Side-chain substitutions in a minibinder against a transglutaminase-like protein

The target is a transglutaminase-like domain-containing protein from Methylococcaceae.

Target sequence: MKILALSGSLRAVSINSAVLRVVKQLAPASIEVGLFSGLGDLPLYNPDLENAPPAVALQLRNEVASADALLIASPEYAHGVTGTIKNALDWLVAFEGFVDKPVVVLNASPRAHHADAALRETLVTMSATLIEVASIALPLPSANIGGAELLAMPEIVSLLTGVLTKIQRRVKLLPDMKSFLGCSVYIDSQHPAIVAQAAKLAEGCADEEAIAKRCFEFVRDEIKHSWDYRLNPVTCKASEVLIHGTGYCYAKSHLLAALLRANGIPAALCYQRLTLDGDQPPYCLHGLNAVYLPQHGWYRIDARGNKPGVNADFCPPLEKLAFPIVNSFEQDLPDIHAEPLTAVIKALTEHQTVEQVYQNLPDVAATEQ

Starting minibinder sequence: SARADLVFNFILDPEMVAEYTREDLIVVLRQRIFIVRRRMRRRGSNLVLERQLERLEEYLAEVEA

This is the structural model for those sequences.
């Protein structure tokens, strides 16, 4: 787990910076705490700079995006937040990487409540997830305490260790939705053809569930399964599947994930391990999706394509997949993935014809990549 | 430019946006506005989403002009 620590003070001897350094020293091996060193180098936020942001602003944005949580300690200047911390937040005001970011505010001066309250309100208004239970005021006897003195105070060490534990517990309970909304090589959700199709499918829909149903039905019904119809070329990227109108179950699941993500709906890849014939080896993967629905959470959908004996549907909360698990040799693989399995990508990119794919279907038991 | 601002705020993918025509950018900007407006309805007042919407609408107007 990564925590990015931000001090609202530029003073070398600030109690706020000292508290954050002590948190870094107290962090267990499972928690990496980094103190951002460049806040003093941030120019005043100016939207004209967005065309070519300074390197330090890009560094702040990258470190915020990669962090699992932010930890902020800032002094109170004239009953307000410091210019340093407010300017840093201004650089994050439209930043997608800050949306839903878990944040903790530490108050090293319990009598300084104006800045603490303003900072908490600003963070919540900016769509941060404020971890209230970890956002505490520290009972410090003065502002002239350094890190060595803090480490010698058992009550303070206990409180800061508790802050780290509460952050870790809260972050483990928060789903990482951003990895399931992304654009990537095979799930190229920002490709113009994908975006245009996703927009058409969303027209007239009242909510995310209606959009997801339309995306599912489009892929299930309008994109031909390449083995069922003996169609080439072999497709892999979501945009290729859309353009050619055909793909294997894996490729169709890439298109469905891309269409859902292009509508701002979290979408994952998931798999079943099936027997090719009967109830014994050999095995292969079957590819399908999970979609996150506000009313149902993660819900599995299978847009492979219907035919006699295959009747997949969108009917949350009930699952209706193409291939129910019917024997002890077959299984639903429990993980959901943001990206396709390496074995799937190899099967779809290293073969030239759908017949070759059929003869070389991927399996995880031989390789787990 | 509109492309640069949206890339540096992690709204648009840098490799994809490099290949957009003007018409592609209009389609993508309209879809991002739709997504942001839907998120705002679910969350209510939200400074980050309000700022994203403002920038997206400004850039769409600039591109369509």
């Amino acid at each position: 787990m990564k925590i990015l620590a931000l001090s609202g003070s530029l003073r070398a001897v600030s109690i706020n910076s000292a508290v954050l350094r002590v948190v870094k020293q107290l962090a267990p091996a499972s928690i990496e705490v980094g103190l951002f060193s460049g806040l003093g180098d941030l120019p005043l936020y100016n939207p004209d700079l967005e065309n070519a942001p300074p390197a330090v602003a890009l560094q702040l944005r990258n470190e915020v995006a990669s962090a699992d949580a932010l930890l902020i300690a800032s002094p109170e200047y004239a009953h307000g937040v410091t210019g340093t911390i407010k300017n840093a937040l201004d650089w994050l005001v439209a930043f997608e990487g800050f949306v839903d970011k878990p944040v903790v505010v530490l108050n090293a001066s319990p009598r300084a409540h104006h800045a603490d309250a303003a900072l908490r309100e600003t963070l919540v208004t900016m769509s941060a997830t404020l971890i209230e239970v970890a956002s505490i005021a520290l009972p410090l006897p003065s502002a002239n305490i350094g890190g060595a003195e803090l480490l010698a105070m058992p009550e303070i060490v206990s409180l800061l260790t508790g802050v780290l534990t509460k952050i870790q517990r809260r972050v483990k309970l928060l789903p990482d939705m951003k990895s399931f909304l992304g654009c990537s090589v095979y799930i190229d959700s920002q490709h113009p053809a994908i975006v245009a199709q996703a927009a058409k499918l969303a027209e007239g829909c009242a909510d995310e569930e209606a959009i997801a149903k339309r995306c599912f039905e489009f892929v299930r019904d309008e994109i031909k399964h390449s083995w069922d119809y003996r169609l080439n070329p072999v497709t892999c990227k979501a945009s290729e599947v859309l353009i050619h109108g055909t793909g294997y179950c894996y490729a169709k699941s890439h298109l469905l994930a891309a269409l859902l993500r292009a509508n701002g709906i979290p979408a994952a890849l998931c798999y079943q391990r099936l027997t090719l014939d009967g109830d014994q080896p050999p095995y292969c993967l079957h590819g399908l999706n999970a979609v996150y629905l506000p009313q149902h959470g993660w819900y599995r959908i299978d847009a492979r394509g219907n035919k006699p004996g295959v009747n997949a549907d969108f009917c949350p909360p009930l699952e209706k997949l193409a291939f129910p698990i019917v024997n002890s040799f077959e299984q639903d693989l429990p993980d959901i993935h943001a990206e396709p399995l390496t074995a799937v990508i190899k099967a779809l990119t290293e073969h030239q014809t759908v017949e070759q794919v059929y003869q070389n279907l991927p399996d995880v038991a031989a390789t787990e990549q | 430019s509109a492309r640069a601002d949206l890339v540096f705020n992690f709204i648009l993918d840098p490799e994809m946006v490099a290949e957009y025509t003007r018409e592609d950018l209009i389609v993508v900007l309209r879809q991002r506005i739709f997504i942001v407006r839907r998120r705002m309805r679910r969350r209510g007042s939200n400074l980050v989403l309000e700022r994203q919407l403002e920038r997206l609408e400004e850039y769409l107007a600039e591109v369509e002009a």

All structures here are predicted, and every verdict on binding is computed from them rather than measured.

The first variant carries R38H. In the starting binder, R38 lies in the third helix, where it forms a salt bridge with target E208 and a hydrogen bond to the backbone of target N263. The substitution is expected to hurt badly. Histidine still hydrogen-bonds to E208, but the salt bridge and backbone bond disappear, probably because it is shorter than arginine and mostly uncharged. The starting design remains the current lead.

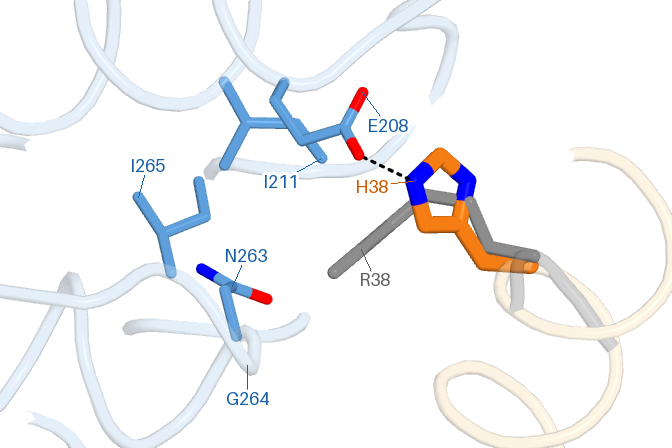
R38H beside target E208 and N263, with the old side chain gray, the new one orange and target residues blue. In every panel, a dashed line is a polar contact in that particular model; the discussion ignores those that don't recur across predictions.

The next variant combines I11L and L12K in the loop after the binder's first helix. The backbone of I11 hydrogen-bonds to target Q190, which L12 only grazes. Together they are expected to hurt severely, and both are discarded. The binder can no longer be placed reliably on the target, so there are no contacts to explain the loss or divide the blame.

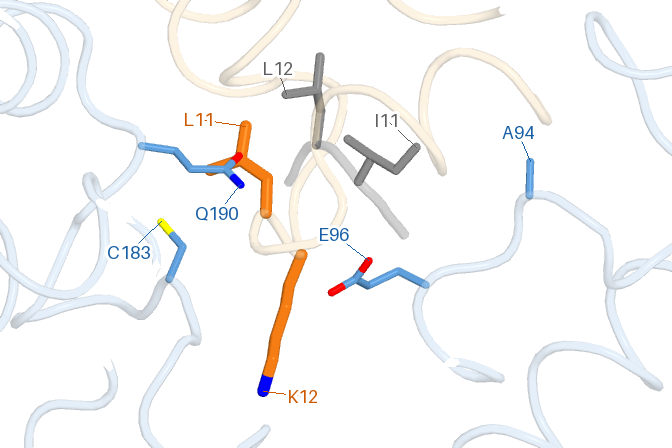
I11L and L12K near target A94, E96, C183 and Q190, with the variant laid onto the earlier pose.

Y20V alters the loop before the binder's third helix, where tyrosine rests on target P192 and hydrogen-bonds to the backbone of target Q190. This is expected to hurt, and tyrosine stays. Valine keeps the proline contact but cannot make the hydrogen bond, suggesting that nonpolar contact alone is not enough here.

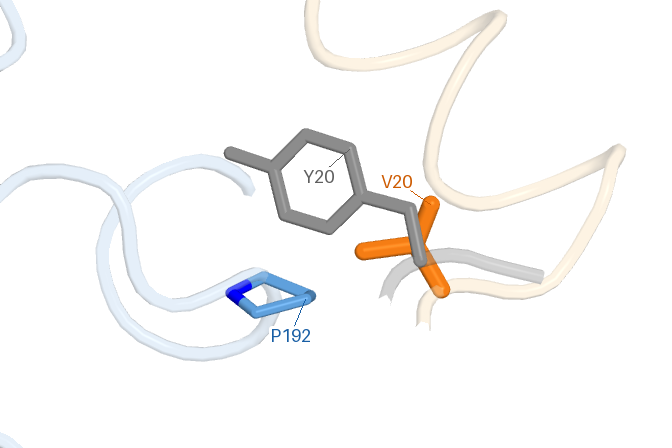
Y20V beside target P192, with the old binder laid onto the new pose.

I11E is then tried alone, at the loop residue whose backbone bonds to target Q190. It is expected to help, and the variant becomes the current lead. E11 gives up that bond and lies against target F95, while binder L12 settles onto Q190 and binder F10 leaves target A65 and F95. The loop may sit better with a polar residue here, although the contacts show no salt bridge to account for the gain.

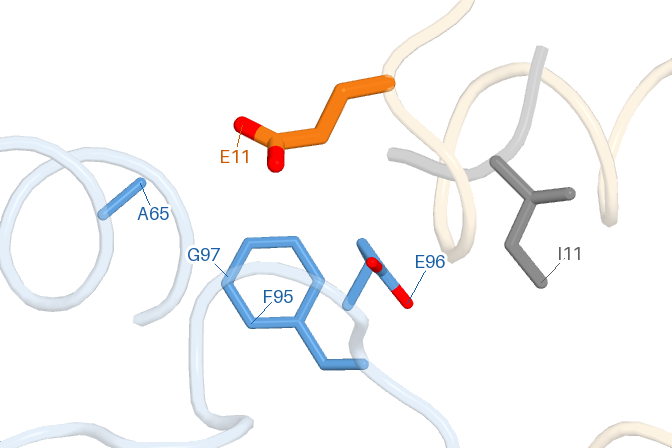
I11E near target A65, F95, E96 and G97, with the old binder laid onto the new pose.

N9F and I35V follow as a pair. In the binder's first helix, N9 hydrogen-bonds to target E50 and R61; in the third, I35 lies against target N263 and G264. The combination is expected to hurt and is not retained. F9 still touches both charged residues but loses the hydrogen bonds to them, and V35 keeps isoleucine's partners. A nonpolar ring between charged groups is a plausible cause, though the smaller valine may contribute.

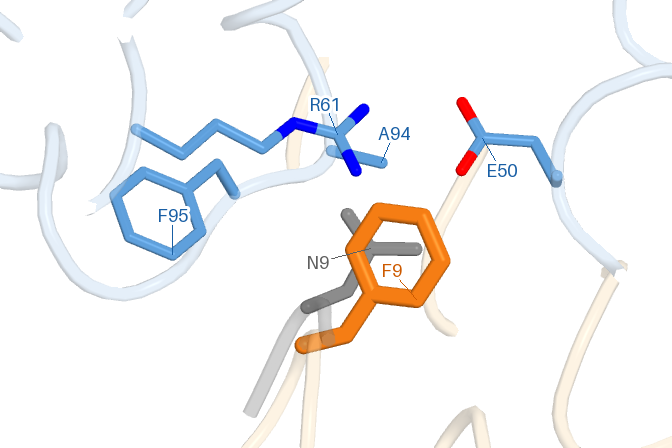
N9F among target E50, R61, A94 and F95.

Another variant pairs E11I with D24R. Binder E11 contacts target F95, and D24, in the third helix, contacts target P192. A large loss is expected, and the predicted pose becomes unreliable, so the current lead stands. Since E11I merely restores the starting residue, this is the starting design plus D24R. That implicates the long, positive arginine, without revealing whether size or charge is the problem.

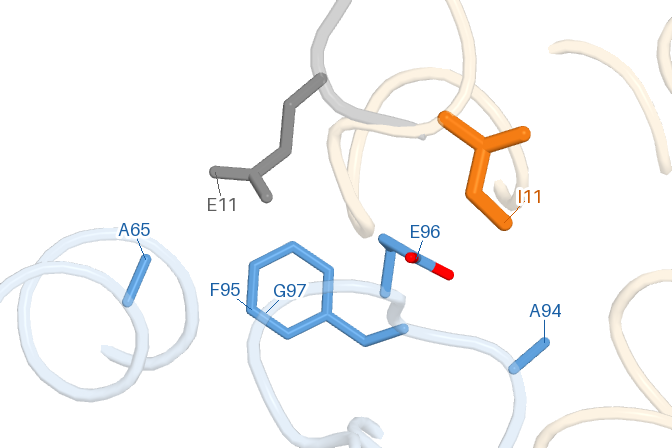
E11I near target F95, E96 and G97, with the variant laid onto the earlier pose.

Y20H and N46H change separate binder loops. Y20 engages target Q190 and P192, while N46 hydrogen-bonds to target S127. The pair is expected to hurt considerably and is dropped. H20 retains only the proline contact, and H46 merely brushes target V124, T125 and S127. Histidine can form hydrogen bonds, but its geometry apparently suits neither site, and either loss could matter.

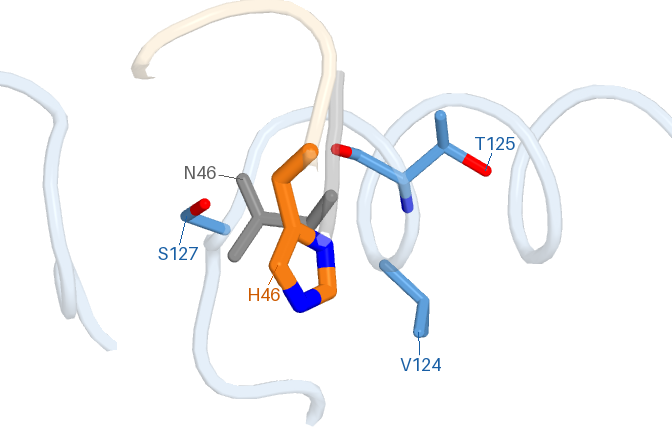
N46H beside target V124, T125 and S127.

D24F and Q31M both lie in the binder's third helix. D24 touches target P192, whereas Q31 lies across target V195 and A199 and hydrogen-bonds to N263 and the backbone of A262. These substitutions are expected to hurt greatly, and neither is kept. No dependable pose emerges. Methionine cannot reproduce glutamine's amide bonds and phenylalanine adds bulk, but their effects cannot be separated.

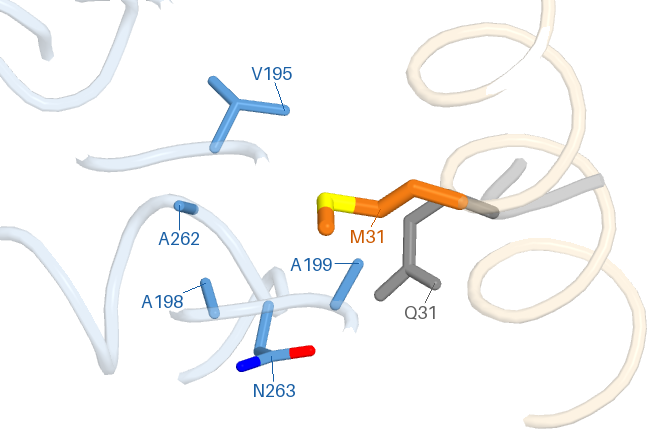
Q31M near target V195, A199, A262 and N263.

L12H is next combined with R55N. Binder L12 rests on target Q190, and R55, in the fourth helix, hydrogen-bonds to target Y45 and forms a salt bridge with E50. The variant is expected to hurt substantially, leaving the current lead in place. H12 still meets Q190, but N55 has no lasting partner, and the binder's first helix loses contacts with target E50 and N51. The cause could be weaker anchoring around E50, a more polar residue at position 12, or both.

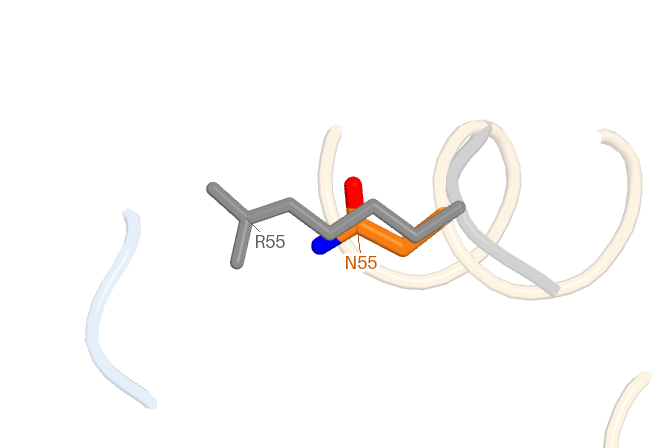
R55N, with the old binder laid onto the new pose and no target residue close enough to be drawn.

E11I returns, now with Q52T. Binder E11 contacts target F95, while Q52, in the fourth helix, hydrogen-bonds to target E96 and the backbone of A94. The pair is expected to hurt heavily and is set aside. I11 regains its backbone bond to target Q190, T52 makes no stable contact, and binder F8 loses several partners. The drop exceeds that expected from undoing I11E alone, which suggests that threonine is too short to stand in for glutamine.

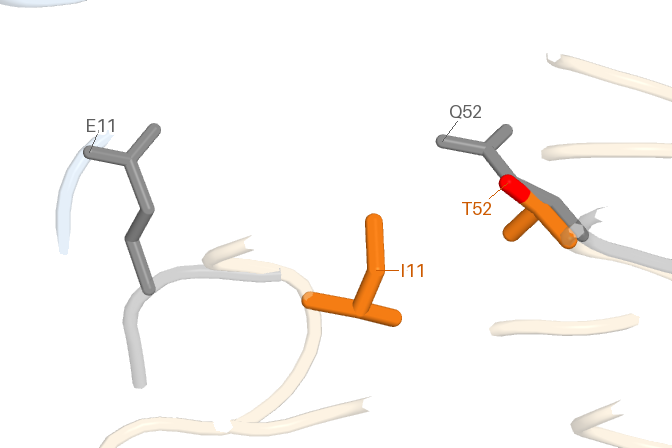
E11I and Q52T, with the old binder laid onto the new pose and no target residue close enough to be drawn.

The following variant carries F8N and N46D. In the binder's first helix, F8 spreads over target E50, P53, L58, R61 and W91, while loop residue N46 bonds to target S127. Little change is expected, and the current lead is retained. N8 touches only P53 and L58, and D46 preserves the hydrogen bond. The broad aromatic contact may matter less than its extent suggests, unless the aspartate offsets its loss.

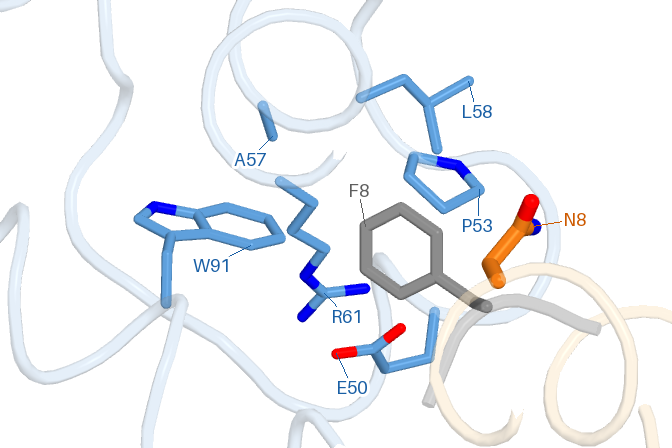
F8N among target E50, P53, L58, R61 and W91.

L12F and R55H revisit the binder residues that contact target Q190 and the target's Y45 and E50, respectively. This combination is expected to help, and both substitutions enter the current lead. F12 lies against Q190, while H55 only skims Y45, E50 and A94. The salt bridge from position 55 is therefore dispensable in this setting, and its loss alone is unlikely to explain the result for L12H with R55N. Phenylalanine may offer Q190 a better surface, but neither substitution is tested alone.

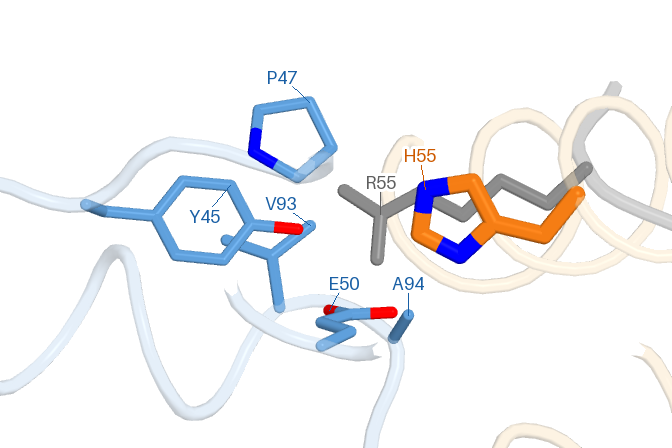
R55H near target Y45, E50 and A94.

N46S shortens the binder loop residue that hydrogen-bonds to target S127. The effect is expected to be neutral, and asparagine stays. Serine keeps the bond, as aspartate does, so this site seems to accept several small polar groups.

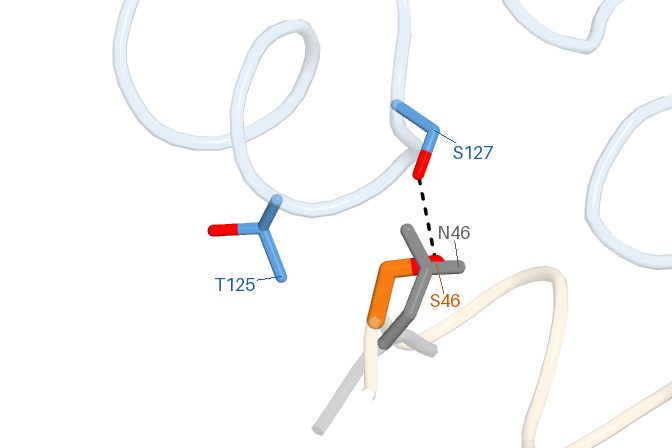
N46S beside target T125 and S127.

R42N and V48T are introduced together. In the binder's third helix, R42 forms a salt bridge with target E208 and touches P294; in the fourth, V48 sits against target V93 and M126. The pair is expected to help and is carried into the current lead. N42 hydrogen-bonds to E208, and T48 keeps valine's contacts while adding hydrogen bonds to the backbones of V93 and M126. Binder E11 also gains a bond to the backbone of target G97. Threonine resembles valine in shape, so its added hydroxyl is an attractive explanation, though the credit belongs to the pair.

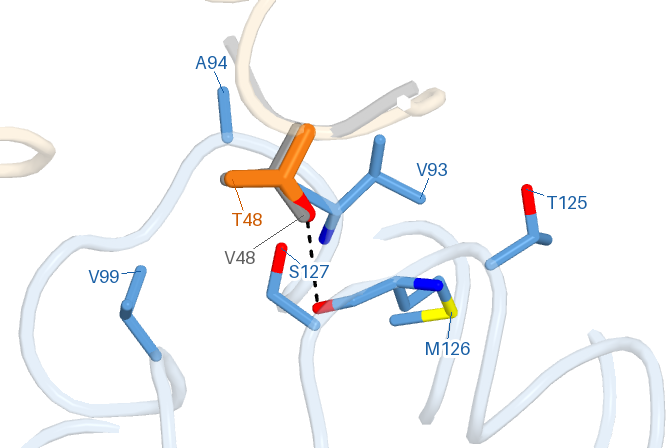
V48T among target V93, A94, M126 and S127.

Y20E replaces the binder tyrosine that spans target P192 and the backbone of Q190. It is expected to hurt sharply and is rejected. The pose becomes too uncertain for contacts to be assigned. Taken with the valine and histidine variants, the result suggests that this site needs tyrosine's combination of a ring and a far-reaching hydrogen-bond donor.

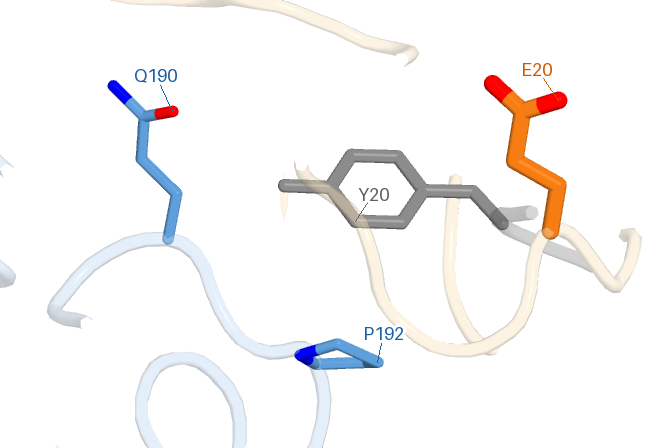
Y20E near target Q190 and P192, with the variant laid onto the earlier pose.

I35H changes the third-helix binder residue that lies against target N263 and G264. This substitution is expected to hurt a great deal, so isoleucine remains. Histidine hardly reaches either partner, and neighbouring binder F34 loses target I211. A flat, polar ring probably fits this surface less well than a branched aliphatic chain.

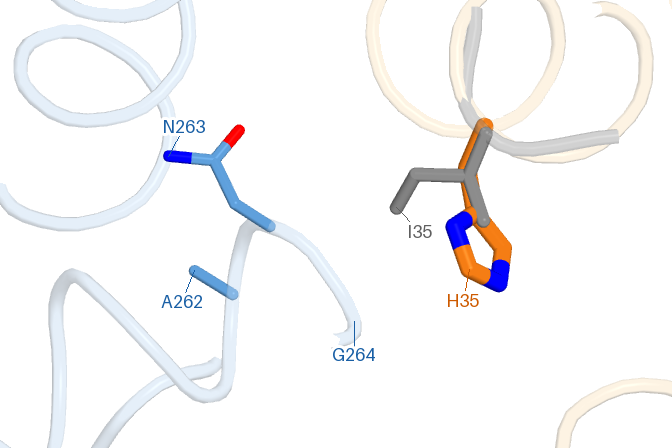
I35H beside target A262, N263 and G264.

The best design overall carries I11E, L12F, R42N, V48T and R55H. Its modelled interface is confident, and it is predicted to bind much better than the starting design.

Final minibinder sequence: SARADLVFNFEFDPEMVAEYTREDLIVVLRQRIFIVRRRMRNRGSNLTLERQLEHLEEYLAEVEA

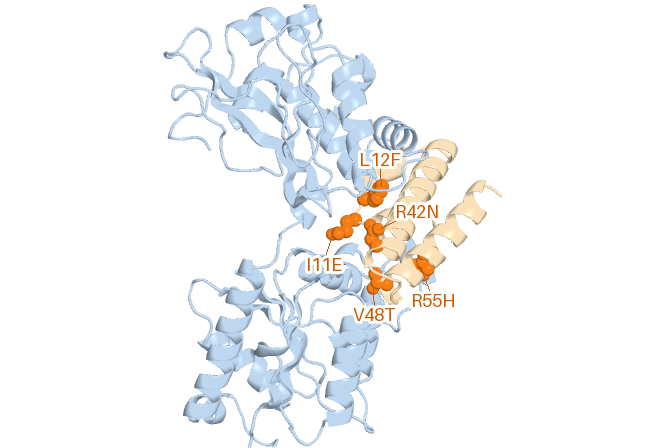
The final complex, with the target pale blue, the binder pale orange and side chains that differ from the start as orange spheres.

For this target, the predictions favor a binder with arginine at position 38 to reach target E208 and N263, isoleucine at 35 against N263 and G264, and tyrosine at 20 to join P192 with the Q190 backbone. They prefer glutamate to isoleucine at 11, beside target F95 and G97. Paired substitutions give more tentative support to phenylalanine at 12 against Q190, threonine at 48 against the V93 and M126 backbones, and the amides of binder N9, Q31 and Q52, which bond to target E50 and R61, to N263, and to A94 and E96, respectively.

Binder position 46 appears to need only a small polar partner for target S127. Position 8 can give up its ring, and positions 42 and 55 their salt bridges, at least in the combinations tried. The predictions argue against histidine at 35 or 38, against valine or glutamate at 20, and, less directly, against bulky residues at 24 and substitutions that strip hydrogen bonds from the interface amides.